Side-chain changes in a nanobody designed against antitoxin HigA

The target is the antitoxin HigA from Rhodobacterales, and the sequence used here may be a single domain of it. The site combines the loop at the target's N-terminus with two helical stretches, offering a mixture of nonpolar side chains, polar groups and accessible backbone.

Target sequence: MSLLEKPMHPGEVLKELYLDPLELGAIAFARRLGVPRTRIERLIKGTTGITPDTALRLARVFNTTPAYWVNLQTNYDMSVAAKEIDVSNIEPLIAA

Starting binder, a 120-residue nanobody (VHH): QVQLVESGGGMVQPGGSLRLSCAASGFTFFISKDSWVRRAPGKGPEWVSYIYDLTGNTIYADSVKGRFTISRDNAKNTLYLQMNSLKPEDTALYYCARLVHVNYFARYYWGQGTQVTVSS

Residues are numbered sequentially along each chain, not by an antibody scheme, and CDR1, CDR2 and CDR3 are the nanobody's variable loops. All structures and outcomes here come from computation, and none is measured in the laboratory. Each variant is made from, and compared with, the working design, meaning the best one so far.

What happens when R107L replaces a charged CDR3 side chain with a nonpolar one?

Result: The variant underperforms in silico, and the starting design stays. The binder's Arg107 has no consistent contact with the target at this stage, yet with leucine the complex cannot be modelled reliably. The contacts do not explain the loss.

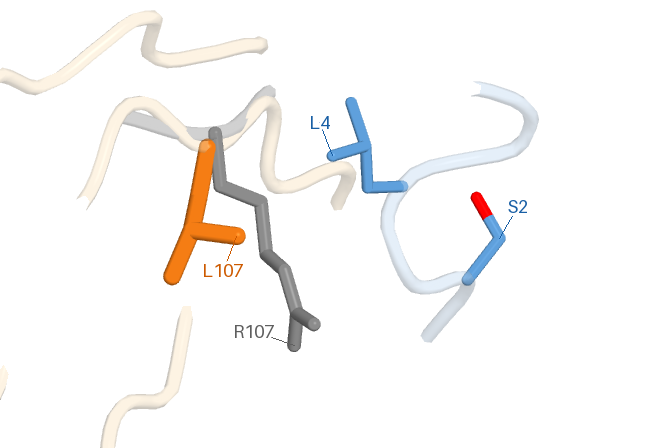
The R107L change, with the old side chain in gray, the new one in orange and target residues Ser2 and Leu4 in blue. Only one of the repeated predictions is pictured each time, with dashes for its possible hydrogen bonds; the text counts only contacts that most of the models share.

How does Y109I, which trades an aromatic ring for a branched side chain at the end of CDR3, fare?

Result: It is a better predicted binder and becomes the working design. Tyr109 makes no lasting target contact, whereas Ile109 grazes the target's Leu3 and Leu4. Elsewhere in CDR3, Phe105 gains contact with target Pro7, and the backbones of Asn103 and Ala106 form hydrogen bonds with target Asn75 and the backbone of target Met8, respectively. The binder's His101 loses its contacts with target Val13 and Tyr18. The benefit may come mostly from the loop resettling.

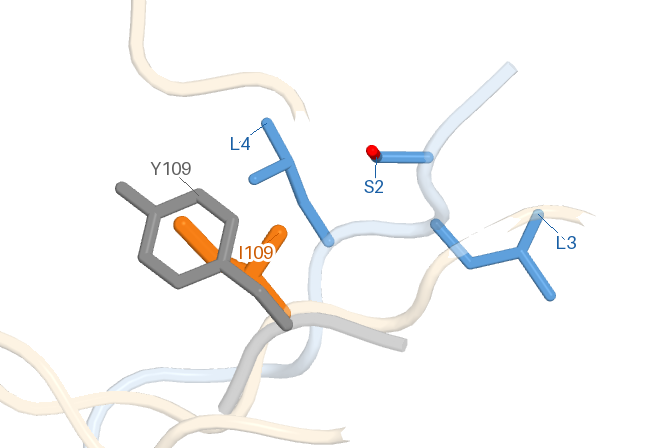
Y109I beside target residues Ser2, Leu3 and Leu4.

Does it matter if I109L moves the branch point of that side chain?

Result: Predicted binding is about the same, so Ile109 stays. Both isomers only brush the target's Leu3 and Leu4, which suggests that this light contact does not depend on an exact shape.

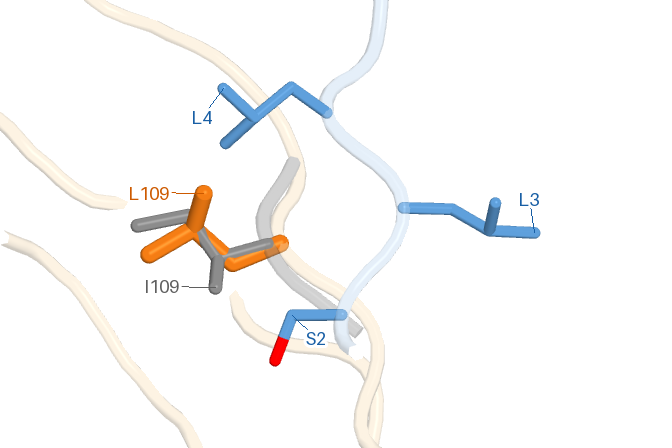
I109L beside target residues Ser2, Leu3 and Leu4.

What does Y104H do by putting a smaller, more polar ring in the middle of CDR3?

Result: The variant is predicted to bind more weakly and is set aside. The binder's Tyr104 lies against target Tyr68 and Asn71. Histidine keeps the Asn71 contact and the backbone hydrogen bond to target Asn75, but loses Tyr68, and the neighbouring binder residue Asn103 loses its own bond to Asn75. The smaller ring probably covers this helical surface less well.

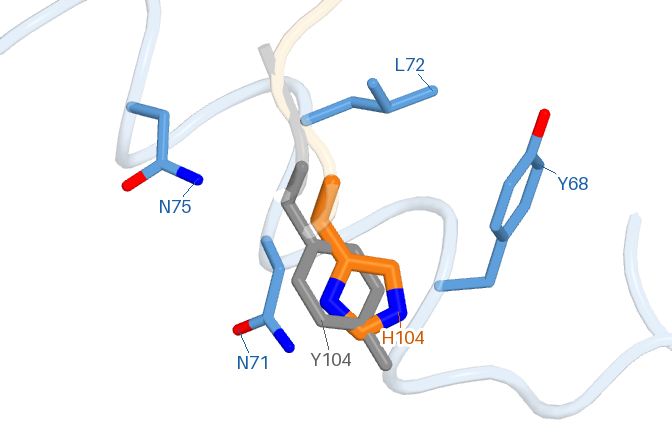
Y104H with target residues Tyr68, Asn71, Leu72 and Asn75.

In CDR2, what follows when L54F exchanges leucine for an aromatic side chain?

Result: It underperforms by a wide margin in silico, and Leu54 is retained. That leucine nestles against a nonpolar patch formed by the target's Tyr18, Pro21 and Leu22. With phenylalanine there is no dependable model of the complex, so a poor fit of the rigid ring is only a guess.

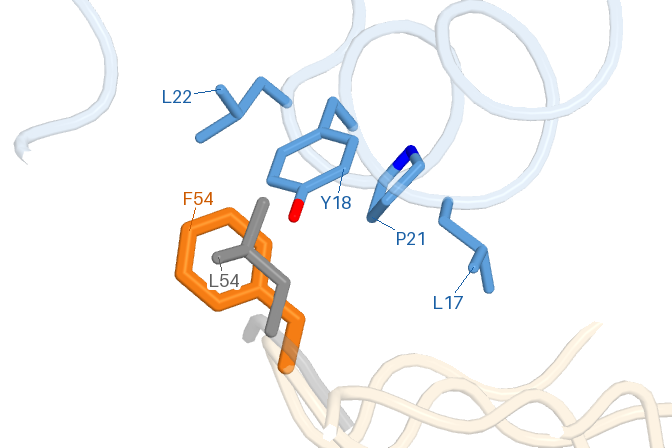
L54F with target residues Leu17, Tyr18, Pro21 and Leu22.

How does the design respond to H101I, which turns a polar CDR3 ring into an aliphatic side chain?

Result: It is predicted to bind more tightly, and the change is carried forward. His101 touches and hydrogen-bonds to target Tyr68. Isoleucine gives up that bond but contacts target Leu17, Tyr68 and Leu72, bridging the two helical stretches. Nonpolar packing seems to suit this spot enough to offset losses elsewhere: the binder's Ala106 trades its backbone bond with target Met8 for simple contact, and its Tyr108 loses packing against target Glu5 and a hydrogen bond to target Glu16.

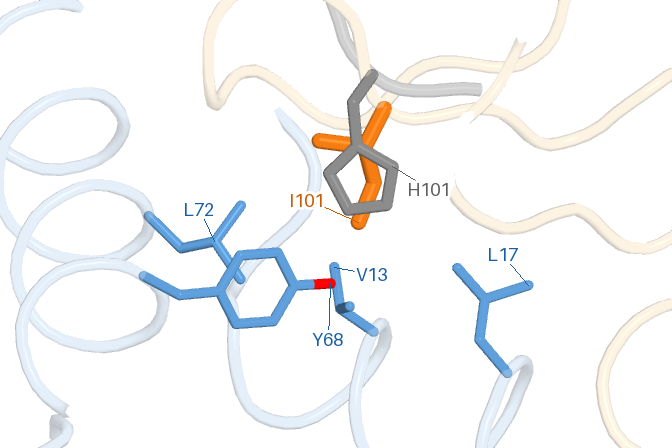
H101I among target residues Val13, Leu17, Tyr68 and Leu72.

What is the effect of T55Y, a move from a small to a large side chain in CDR2?

Result: The variant is a poorer predicted binder, so Thr55 remains. Threonine rests on target Pro21, while tyrosine contacts target Leu22 instead. The binder's Phe105 also picks up target Asn75. The new contacts apparently do not make up for the compact fit against the proline.

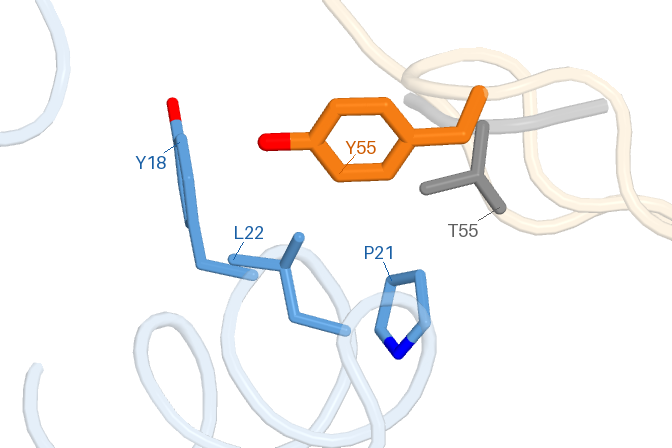
T55Y near target residues Tyr18, Pro21 and Leu22.

What if S32G removes a small side chain from CDR1?

Result: Predicted binding is weaker, and the change is dropped. Serine and glycine both just skim target Leu17. The binder's Phe30 loses contact with target Tyr68, although its Phe105 gains target Asn75 and its Tyr108 regains the bond to target Glu16. The local contact offers no explanation, but the shape of CDR1 may be affected.

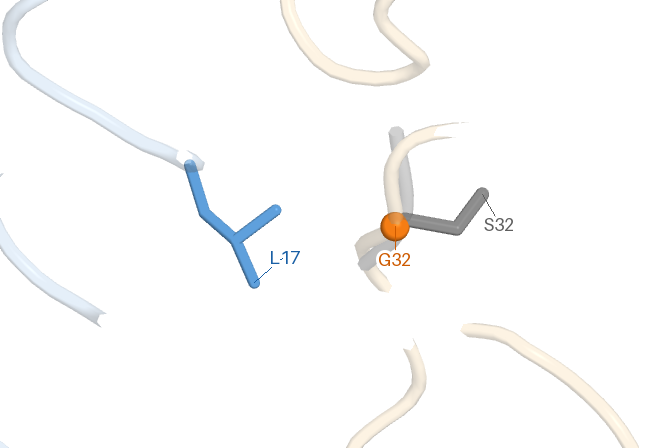
S32G next to target residue Leu17.

And what if S32K puts a long, positively charged side chain there?

Result: This variant also underperforms in silico, leaving Ser32 in place. Lysine makes fuller contact with target Leu17, and the bond from binder Tyr108 to target Glu16 returns. However, binder Tyr52 loses target Asp20, and binder Ile101 loses target Leu72. Since both removing and enlarging the side chain cost contacts elsewhere, serine may help to position the surrounding loops.

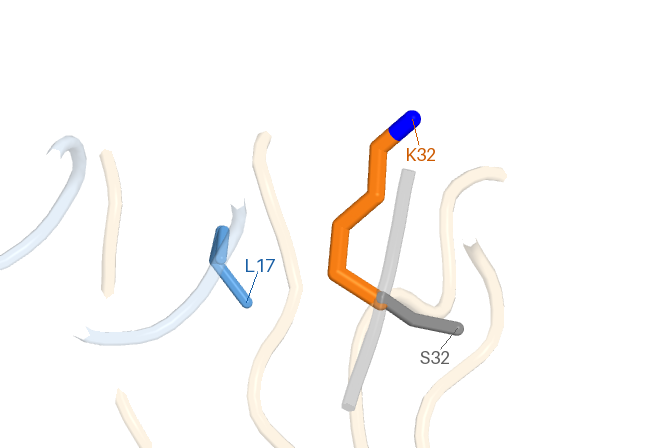
S32K next to target residue Leu17.

Back in CDR3, how does F105L compare, with leucine in place of a phenyl ring?

Result: It is a far better predicted binder and becomes the working design. Phe105 contacts target Pro7 and Ser79, whereas Leu105 sits against target Pro7 and Asn75. The binder's Ala106 recovers its backbone bond with target Met8 in place of packing, and its Arg107 meets target Leu4. The backbone of the binder's own Leu4, in the framework, also bonds to target Ser2. Binder Tyr104 loses its backbone bond to Asn75, but the smaller side chain plausibly lets the nanobody settle closer to the target's N-terminal loop.

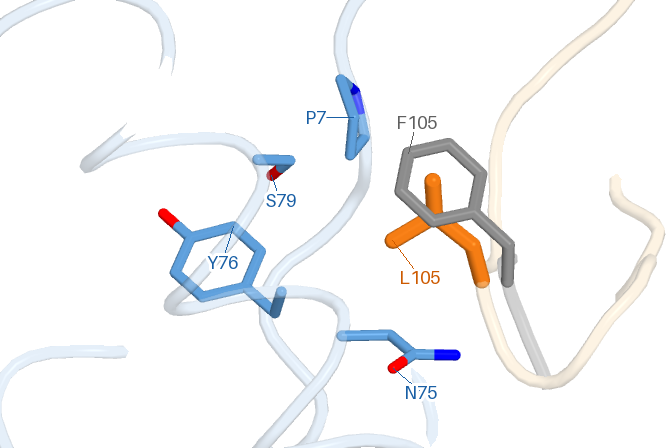
F105L with target residues Pro7, Asn75, Tyr76 and Ser79.

Does the isomeric change L105I make a difference?

Result: The two designs are about level in silico, and Leu105 is kept. Isoleucine reaches the same target residues, Pro7 and Asn75, and the backbone bond from binder Tyr104 to Asn75 returns without clear benefit. Either aliphatic side chain of this size appears to fit.

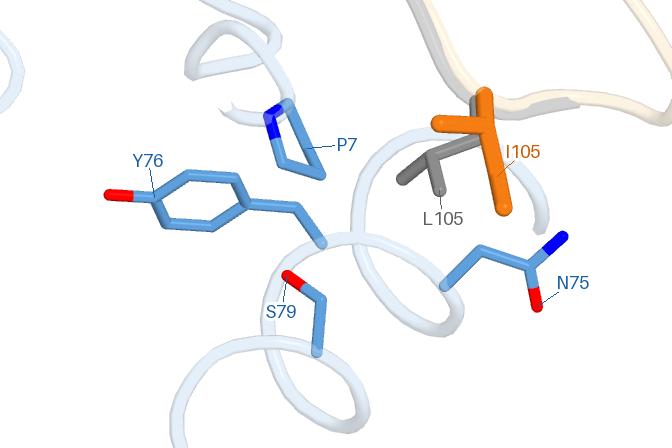
L105I with target residues Pro7, Asn75, Tyr76 and Ser79.

What comes of Y104L, an aromatic-to-aliphatic change one position earlier?

Result: The variant is predicted to bind more weakly, so Tyr104 stays. Leucine still contacts target Tyr68 and Asn71 and even adds a backbone hydrogen bond to target Asn75. The contacts alone do not account for the loss, though tyrosine's broad, flat ring may cover the helix better.

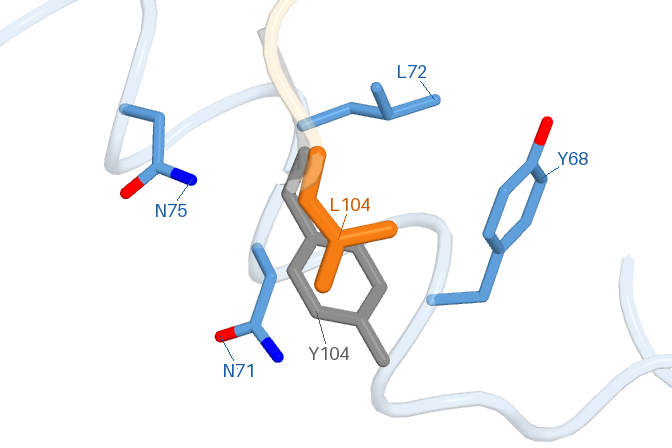
Y104L with target residues Tyr68, Asn71, Leu72 and Asn75.

How does R107Y, which swaps a positive charge in CDR3 for a neutral ring, turn out?

Result: It is a poorer predicted binder and is not kept. In the working design, Arg107 now lies along target Leu4 and Pro7 and hydrogen-bonds to the backbone of target Glu5. Tyrosine keeps only the Leu4 contact. Arginine's reach and polar tip probably matter here, although the earlier R107L loss arises without these contacts.

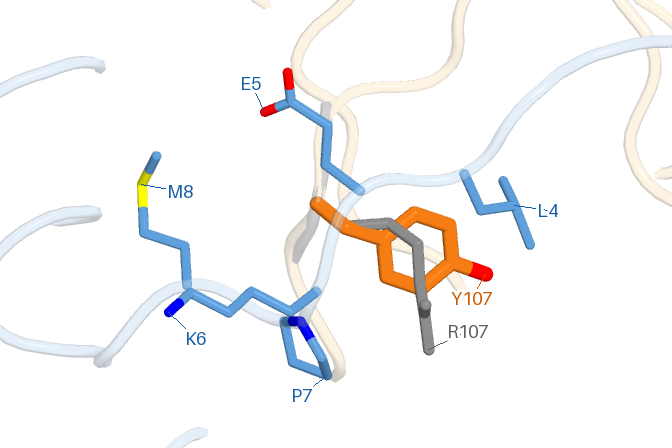
R107Y along target residues Leu4, Glu5, Lys6, Pro7 and Met8.

What happens when Y104N places a short amide in the middle of CDR3?

Result: The variant underperforms in silico, and the working design is unchanged. Asparagine keeps target Asn71 and gains the backbone bond to target Asn75, but loses target Tyr68. Histidine, leucine and asparagine are all smaller than tyrosine, which supports the idea that this position needs a large contact surface.

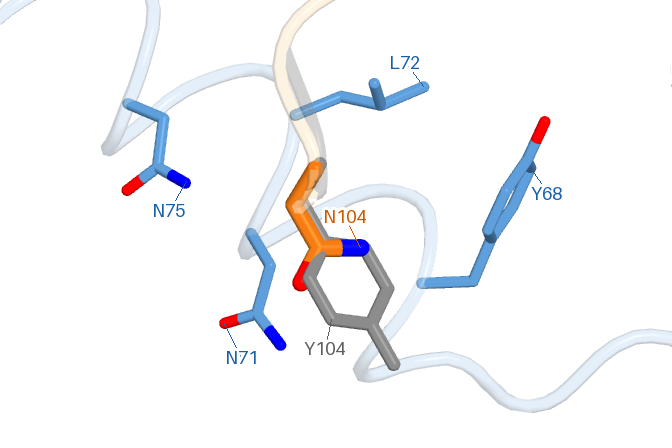
Y104N with target residues Tyr68, Asn71, Leu72 and Asn75.

What is the outcome of Y108F, which removes a hydroxyl group from CDR3?

Result: It is predicted to bind far more weakly, and Tyr108 is retained. The tyrosine pairs its backbone with that of target Glu5, lies against Glu5 and target Met8, and hydrogen-bonds to target Glu16. Phenylalanine merely grazes target Leu4 and Glu5, and the binder's adjacent Arg107 lets go of Glu5 and Pro7. Further off, binder Ile101 shifts from target Tyr68 to Val13, and binder Tyr104 regains its backbone bond to target Asn75. The hydroxyl likely anchors the ring, and with it this part of CDR3.

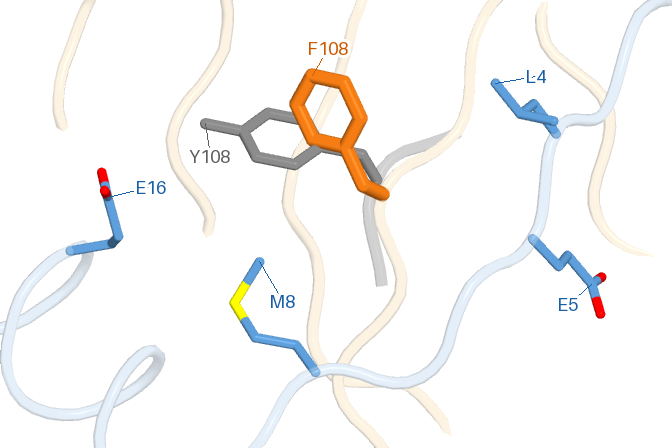
Y108F with target residues Leu4, Glu5, Met8 and Glu16.

In CDR2, how does L54I fare, altering shape but not size?

Result: It is a much poorer predicted binder, so Leu54 stays. Isoleucine holds on to target Tyr18 and Pro21 but misses target Leu22. Branching closer to the backbone seems to spoil the fit, in contrast to binder positions 105 and 109, where the two isomers perform alike.

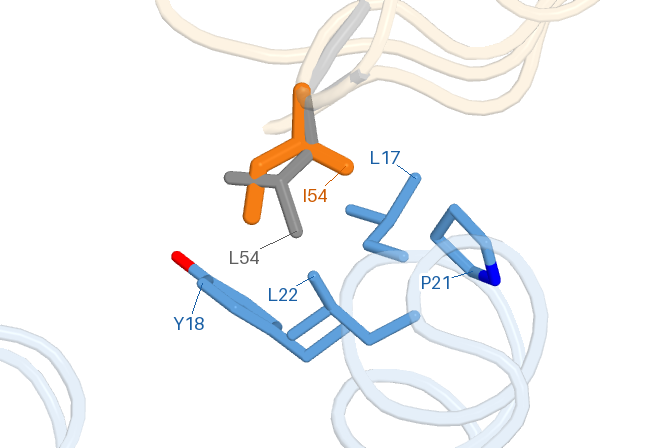
L54I with target residues Leu17, Tyr18, Pro21 and Leu22.

What about L54W, which brings the largest side chain to the same position?

Result: The variant underperforms in silico and is set aside, though the drop is less severe than with phenylalanine or isoleucine. Tryptophan contacts target Tyr18, Pro21 and Leu22 and adds a hydrogen bond to the backbone of target Leu17. Meanwhile, binder Phe30 loses target Tyr68, and binder Tyr52 loses target Asp20. Together, the variants here suggest that leucine's particular shape covers the patch without disturbing other contacts.

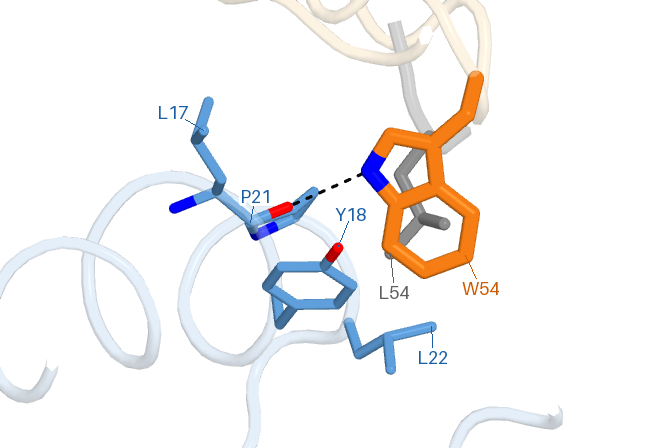
L54W with target residues Leu17, Tyr18, Pro21 and Leu22.

What does L99Y do by introducing an aromatic ring near the start of CDR3?

Result: Predicted binding is far weaker, and Leu99 remains. Both side chains contact target Met8, Glu16 and Leu17. With tyrosine, binder Ala106 gains contact with Met8, but binder Arg107 loses its hold on target Leu4, Glu5 and Pro7. The extra bulk may lever that part of CDR3 away from the N-terminal loop.

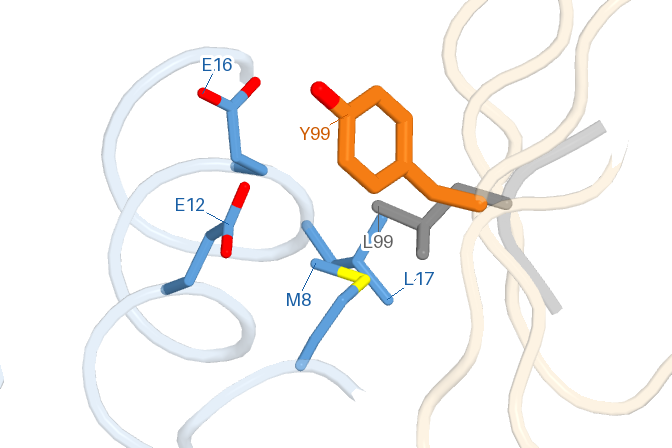
L99Y among target residues Met8, Glu12, Glu16 and Leu17.

How does F30A, which trims a CDR1 side chain to a methyl group, compare?

Result: Predicted binding is essentially unchanged, and the working design keeps Phe30. The ring touches target Tyr68, while alanine has no persistent target contact, so this interaction appears to contribute little.

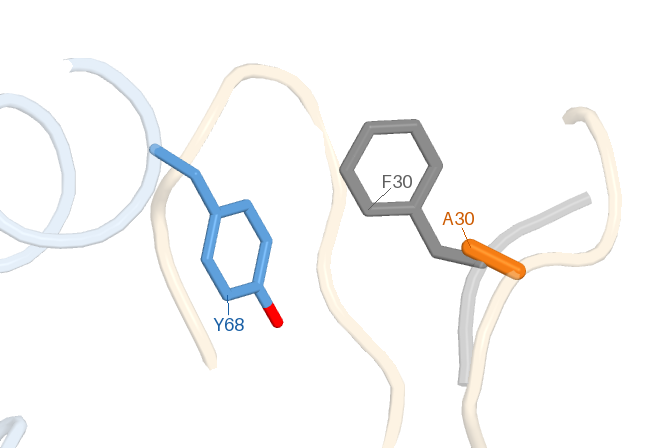
F30A near target residue Tyr68.

The best design overall carries H101I+F105L+Y109I. It far outperforms the starting design in silico, and its interface is modelled with confidence.

Final sequence: QVQLVESGGGMVQPGGSLRLSCAASGFTFFISKDSWVRRAPGKGPEWVSYIYDLTGNTIYADSVKGRFTISRDNAKNTLYLQMNSLKPEDTALYYCARLVIVNYLARYIWGQGTQVTVSS

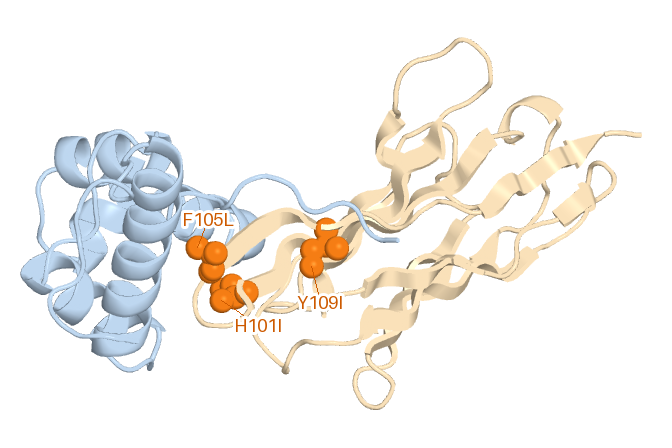
The whole final complex, with the target in pale blue, the binder in pale orange and the side chains changed by H101I+F105L+Y109I as orange spheres.

For this target, the predictions favor a binder whose CDR3 runs closely along the N-terminal loop while presenting nonpolar side chains to the helices. The binder's Ala106, Tyr108 and framework Trp110 pair their backbones with those of target Met8, Glu5 and Leu3, respectively. Along that stretch, tyrosine is favored at binder position 108, where its hydroxyl can reach target Glu16, and arginine at 107. Medium-sized aliphatic side chains do best at several other CDR3 positions: leucine at 99, isoleucine at 101, and either one at 105 and 109. Position 104 instead prefers a broad tyrosine ring against target Tyr68 and Asn71.

Outside CDR3, the predictions favor leucine specifically at binder position 54, against target Tyr18, Pro21 and Leu22, along with the small Thr55 and Ser32. The binder's Lys33 forms a modelled salt bridge with target Glu16 that no variant tests, while its Phe30 ring appears dispensable. What the predictions advise against is an aromatic ring at 54, 55 or 99, isoleucine at 54, glycine or lysine at 32, a smaller side chain at 104, leucine or tyrosine at 107, and loss of the hydroxyl at 108.